The target is cytidine deaminase.

Target sequence: MDEQVKSKLLEAAAQALENAYSPYSGISVAAAVMDDRGRIFSGVNVENASLGLTICAERNAIARAVADGAKSIEAVLIISSIGAIPPCGACRQVIAEFAMPETPILLAFEGKIIEERTLGELLPDAFKLNRDKGRS

Starting nanobody, numbered sequentially along the chain: ELQLVESGGGLVQAGGSLTVSCAASGRTSRVMYQGWSRQAPGKERELVAGINSKGFIYYADTVKGRFTISRDNAKNTLYLQMNSLKPEDTAMYYCAAFVFDSSGKFDWYWGQGTQVTVSG

Every structure and binding outcome here is a computed prediction, not a measurement.

## Design 1: position 98

F to G at binder position 98: good idea or bad idea for binding?

Prediction: Bad idea; binding drops, and the starting design remains the reference. In CDR3, F98 rests against target helix residues A14 and L17. Glycine has no side chain to cover that hydrophobic patch, a likely cause of the loss, though the variant cannot be placed reliably.

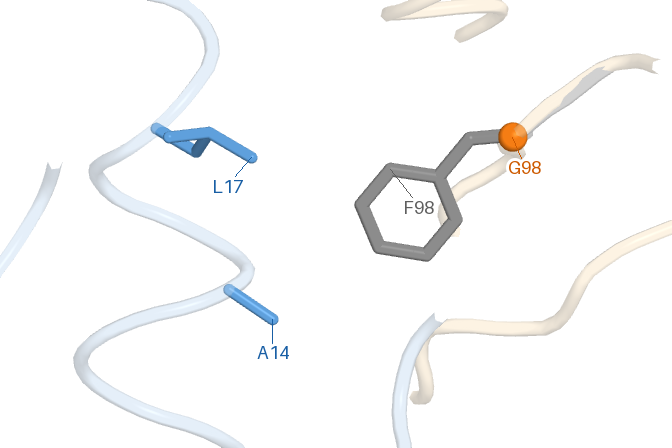
F (gray) to G (orange) at position 98, overlaid on the earlier pose, with target A14 and L17 in blue. Each close-up shows one of several predicted models, with close polar atoms joined by dashes; only those that persist from model to model count as bonds in the text.

## Design 2: position 56

Would F to T at position 56 make this binder worse or better?

Prediction: Worse, so F56 stays. Its ring, in CDR2, lies against target loop residues Y21, S22 and P23. The variant's pose is uncertain, but threonine is probably too small to span that surface.

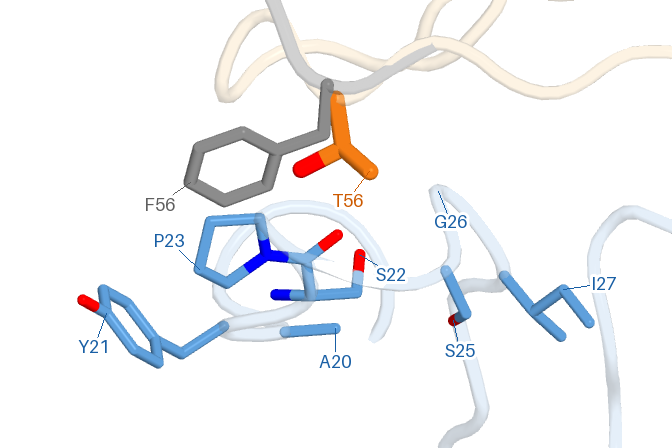
F to T at position 56, on the earlier pose, near target Y21, S22 and P23.

## Design 3: position 58

Does Y to I at position 58 make the association less stable?

Prediction: Yes, it becomes less stable, and the swap is dropped. Y58 in CDR2 contacts target G26, I27 and I82, bridging two loops. No dependable pose emerges with isoleucine, which is hydrophobic but may lack the reach to meet both.

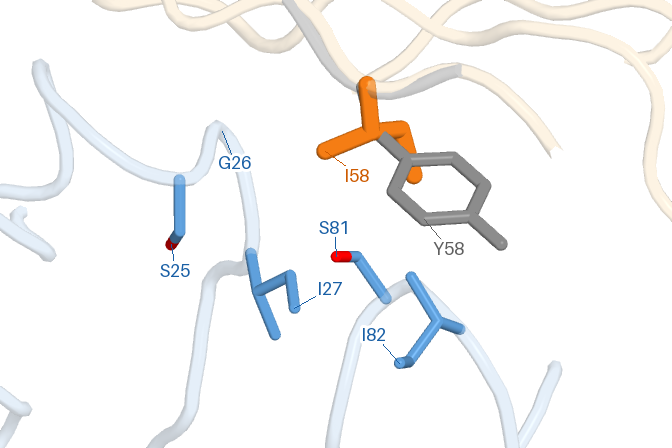
Y to I at position 58, on the earlier pose, near target G26, I27 and I82.

## Design 4: position 56

Does F to S at position 56 do anything to binding?

Prediction: Yes, it weakens it, and the reference stands. Where serine would sit is unclear. Like threonine, it is small and polar, suggesting that target Y21, S22 and P23 are better served by a broad nonpolar ring.

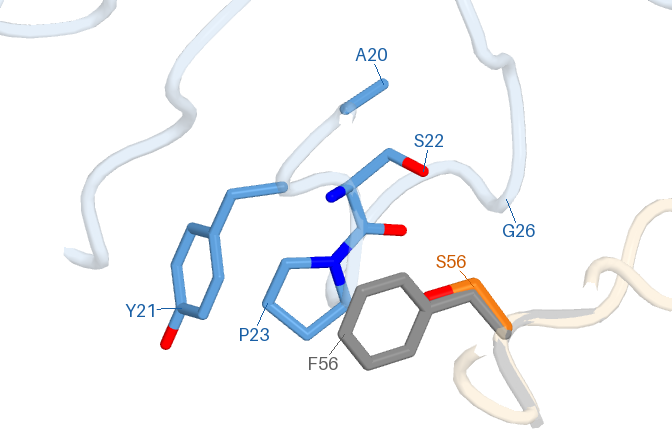
F to S at position 56, on the earlier pose, beside target Y21, S22 and P23.

## Design 5: position 108

Does W to N at position 108 compromise binding relative to the reference?

Prediction: Yes, it does, so the swap is set aside. W108 in CDR3 leans on target E110. The variant's contacts are unresolved, but asparagine offers much less surface to lay along a glutamate, which may explain the drop.

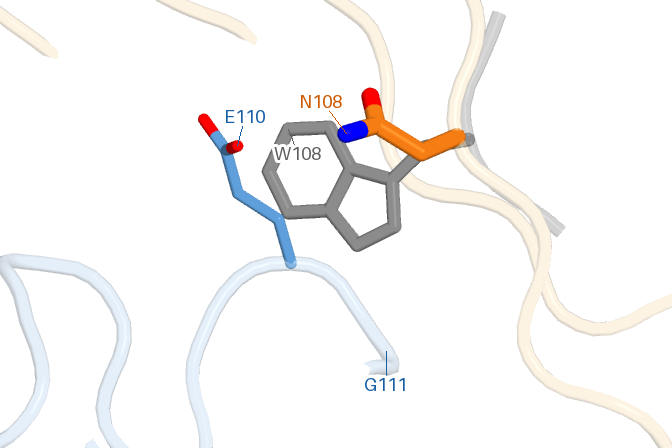
W to N at position 108, with target E110 and G111.

## Design 6: position 108

With W to K at position 108, would the complex be more or less stable?

Prediction: Less stable, leaving the reference unchanged. Lysine could in principle pair with target E110, which tryptophan contacts, yet no convincing arrangement appears. An opposite charge seems not to make up for losing the ring.

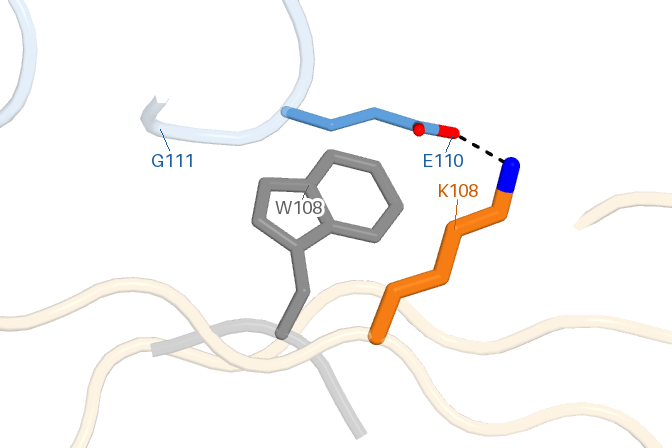
W to K at position 108, with target E110 and G111.

## Design 7: position 108

W to Y at position 108: good idea or bad idea?

Prediction: Good idea; affinity rises, and this design becomes the reference. Y108 lies against target E110 just as tryptophan does. Together with the asparagine and lysine results, this suggests that a ring matters here. Tyrosine's smaller, more polar side chain may suit the acidic neighbor, though the contacts alone do not explain its advantage.

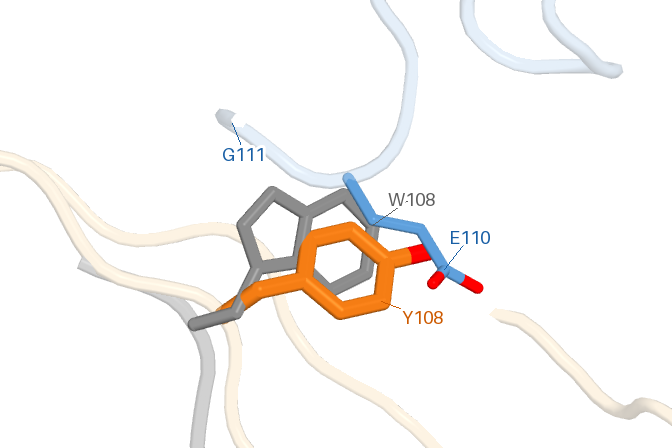
W to Y at position 108, with target E110 and G111.

## Design 8: position 56

Would F to E at position 56 make binding worse or better?

Prediction: Far worse, so the reference keeps F56. The variant has no trustworthy pose. Glutamate removes the ring from target Y21, S22 and P23, as threonine and serine do, and adds a charge that is probably costly to bury there.

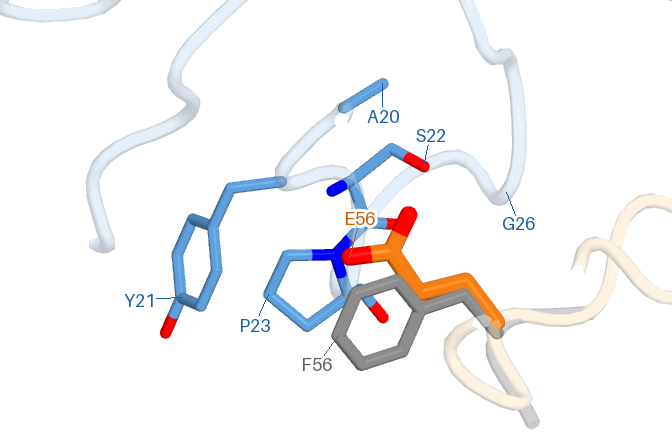
F to E at position 56, on the earlier pose, near target Y21, S22 and P23.

## Design 9: position 54

Does K to S at position 54 make the association less stable?

Prediction: Yes, much less stable, and K54 is retained. This CDR2 lysine rests on target N19. Serine may be too short to reach it, but with the variant's placement in doubt, the roles of length and charge cannot be separated.

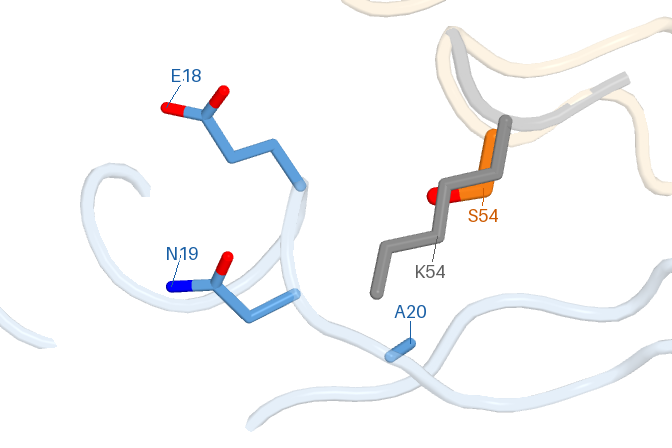
K to S at position 54, on the earlier pose, near target E18, N19 and A20.

## Design 10: position 106

Does F to I at position 106 affect binding at all?

Prediction: Yes, it weakens it greatly, so F106 stays. This CDR3 ring covers target helix residues L10, E11 and A14 and reaches loop residue G111. Isoleucine's contacts cannot be assigned, but its shorter, branched shape probably fills that space poorly.

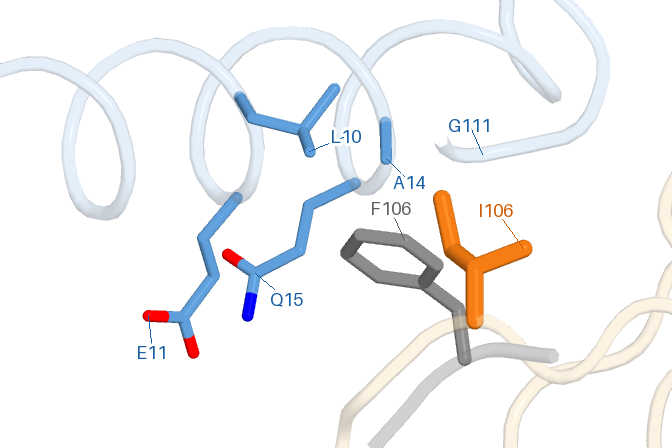
F to I at position 106, on the earlier pose, near target L10, E11, A14 and G111.

## Design 11: position 30

Does R to N at position 30 compromise binding relative to the reference?

Prediction: Yes, severely, and the swap is discarded. R30 in CDR1 lies along target E18 and forms a salt bridge with it. The variant yields no reliable pose, and short, neutral asparagine is unlikely to replace that charge pairing.

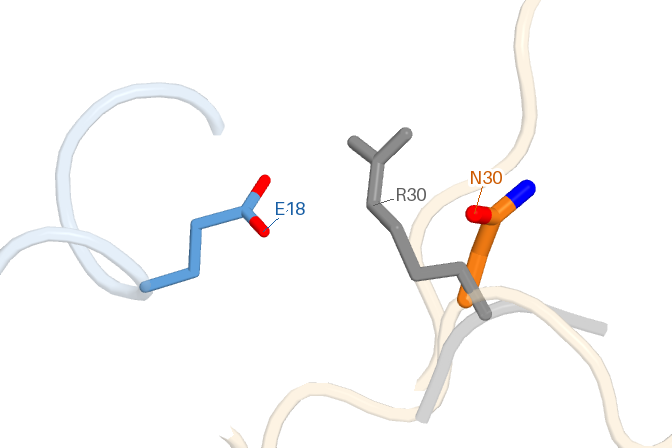
R to N at position 30, on the earlier pose, with target E18.

## Design 12: position 30

With R to I at position 30, would the complex be more or less stable?

Prediction: Far less stable, so R30 remains. The bound arrangement is again uncertain. Since polar and hydrophobic replacements both fare badly, arginine's reach and positive charge are probably what suit target E18.

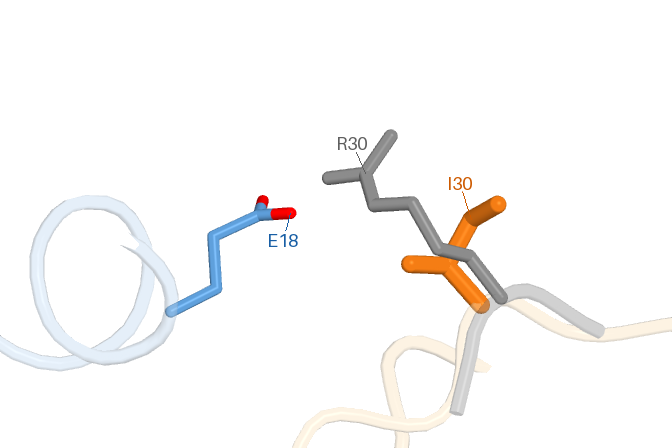
R to I at position 30, on the earlier pose, with target E18.

## Design 13: position 57

I to V at position 57: good idea or bad idea?

Prediction: Good idea; affinity rises, and V57 joins Y108 in the reference. Both side chains at this CDR2 position only graze target S25 and G26, so the contacts do not account for the gain. Valine, one carbon smaller, might help neighboring binder residues F56 and Y58 settle.

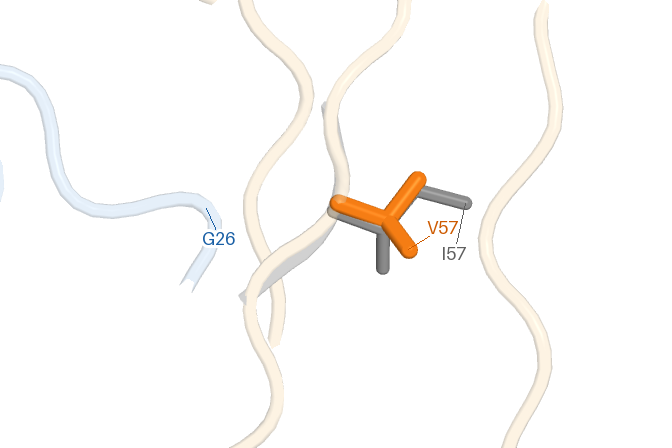
I to V at position 57, with target G26.

## Design 14: position 34

Would Q to E at position 34 make this binder worse or better?

Prediction: Neither, and the reference keeps Q34. Neither residue makes lasting contact with the target from this CDR1 position, which may be why adding a negative charge matters little.

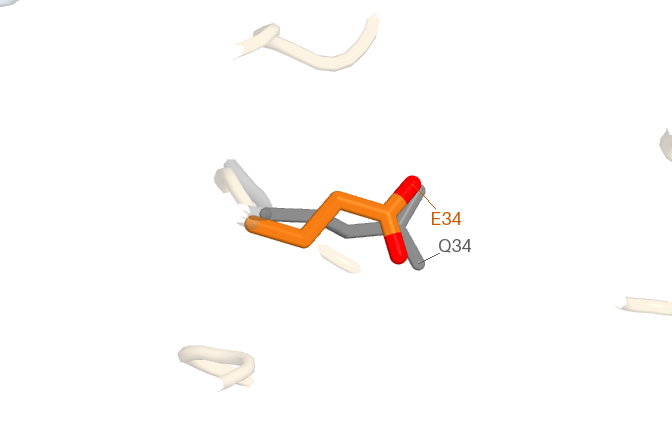
Q to E at position 34, with no target residue close enough to draw.

## Design 15: position 32

Does M to I at position 32 make the association less stable?

Prediction: No, it becomes more stable, and I32 enters the reference. M32 in CDR1 contacts target E18, while isoleucine keeps that contact and adds target L17. Its compact, branched side chain plausibly improves hydrophobic packing against the helix.

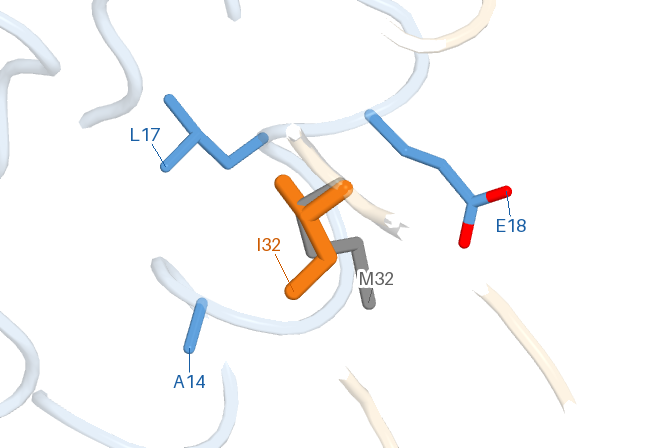
M to I at position 32, with target A14, L17 and E18.

## Design 16: position 106

Does F to L at position 106 do anything to binding?

Prediction: Yes, it weakens it sharply, and F106 is kept. Leucine still meets target L10 and A14 but loses the ring's contacts with target E11 and G111. As with isoleucine, hydrophobicity seems insufficient without the breadth of a ring.

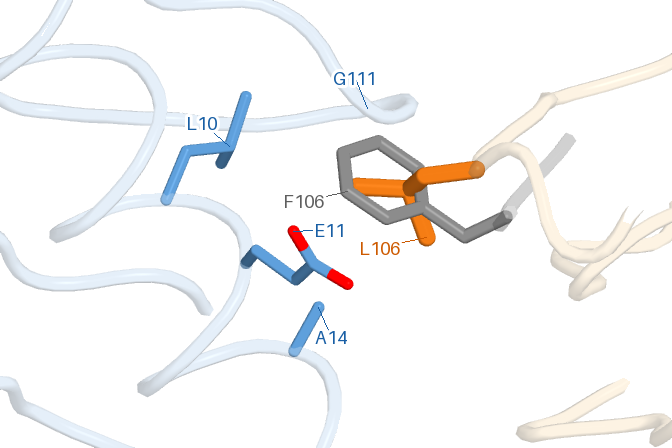
F to L at position 106, with target L10, E11, A14 and G111.

## Design 17: position 34

With I32 now in the binder, does Q to E at position 34 compromise binding?

Prediction: No, it roughly matches the reference, which stays as it is. Again, neither glutamine nor glutamate engages the target consistently.

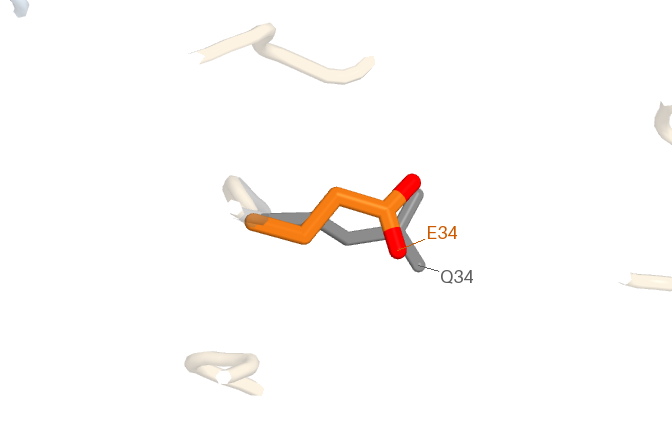
Q to E at position 34, with no target residue near enough to show.

## What does this target want from a binder?

The best design overall carries M to I at position 32, I to V at position 57 and W to Y at position 108. It is predicted to bind far better than the start, with moderate confidence in its modeled interface.

Final sequence: ELQLVESGGGLVQAGGSLTVSCAASGRTSRVIYQGWSRQAPGKERELVAGINSKGFVYYADTVKGRFTISRDNAKNTLYLQMNSLKPEDTAMYYCAAFVFDSSGKFDYYWGQGTQVTVSG

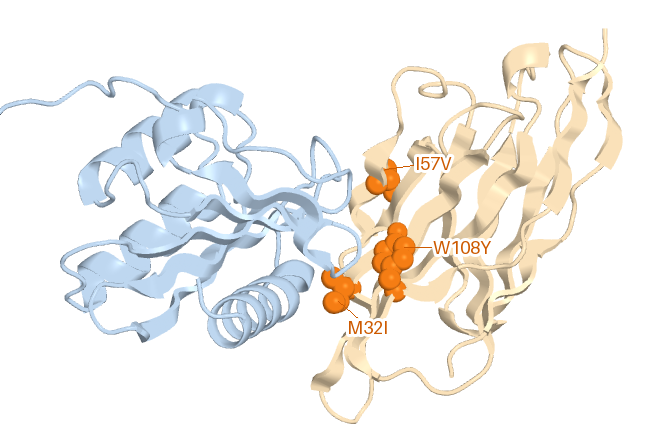
The final complex, with the target pale blue, the binder pale orange and the side chains that differ from the start as orange spheres.

Along the target helix, the predictions favor rings at binder positions 98 and 106 and a branched hydrophobe, I32, against target L17 and E18. They also favor long, positive side chains: binder R30 pairing with target E18, and binder K54 against target N19.

On the target loops, they favor the binder's aromatic F56, Y58 and Y108, with the smaller V57 at the edge of the contact. Binder Y33, L47, N52, S53 and F100 also touch the target in the final model, but no swap tests them.

The predictions argue against trading the tested rings for small, charged or aliphatic side chains, and against shorter, neutral residues at positions 30 and 54. Every favored swap is conservative, keeping the side chain's character while adjusting its size or shape.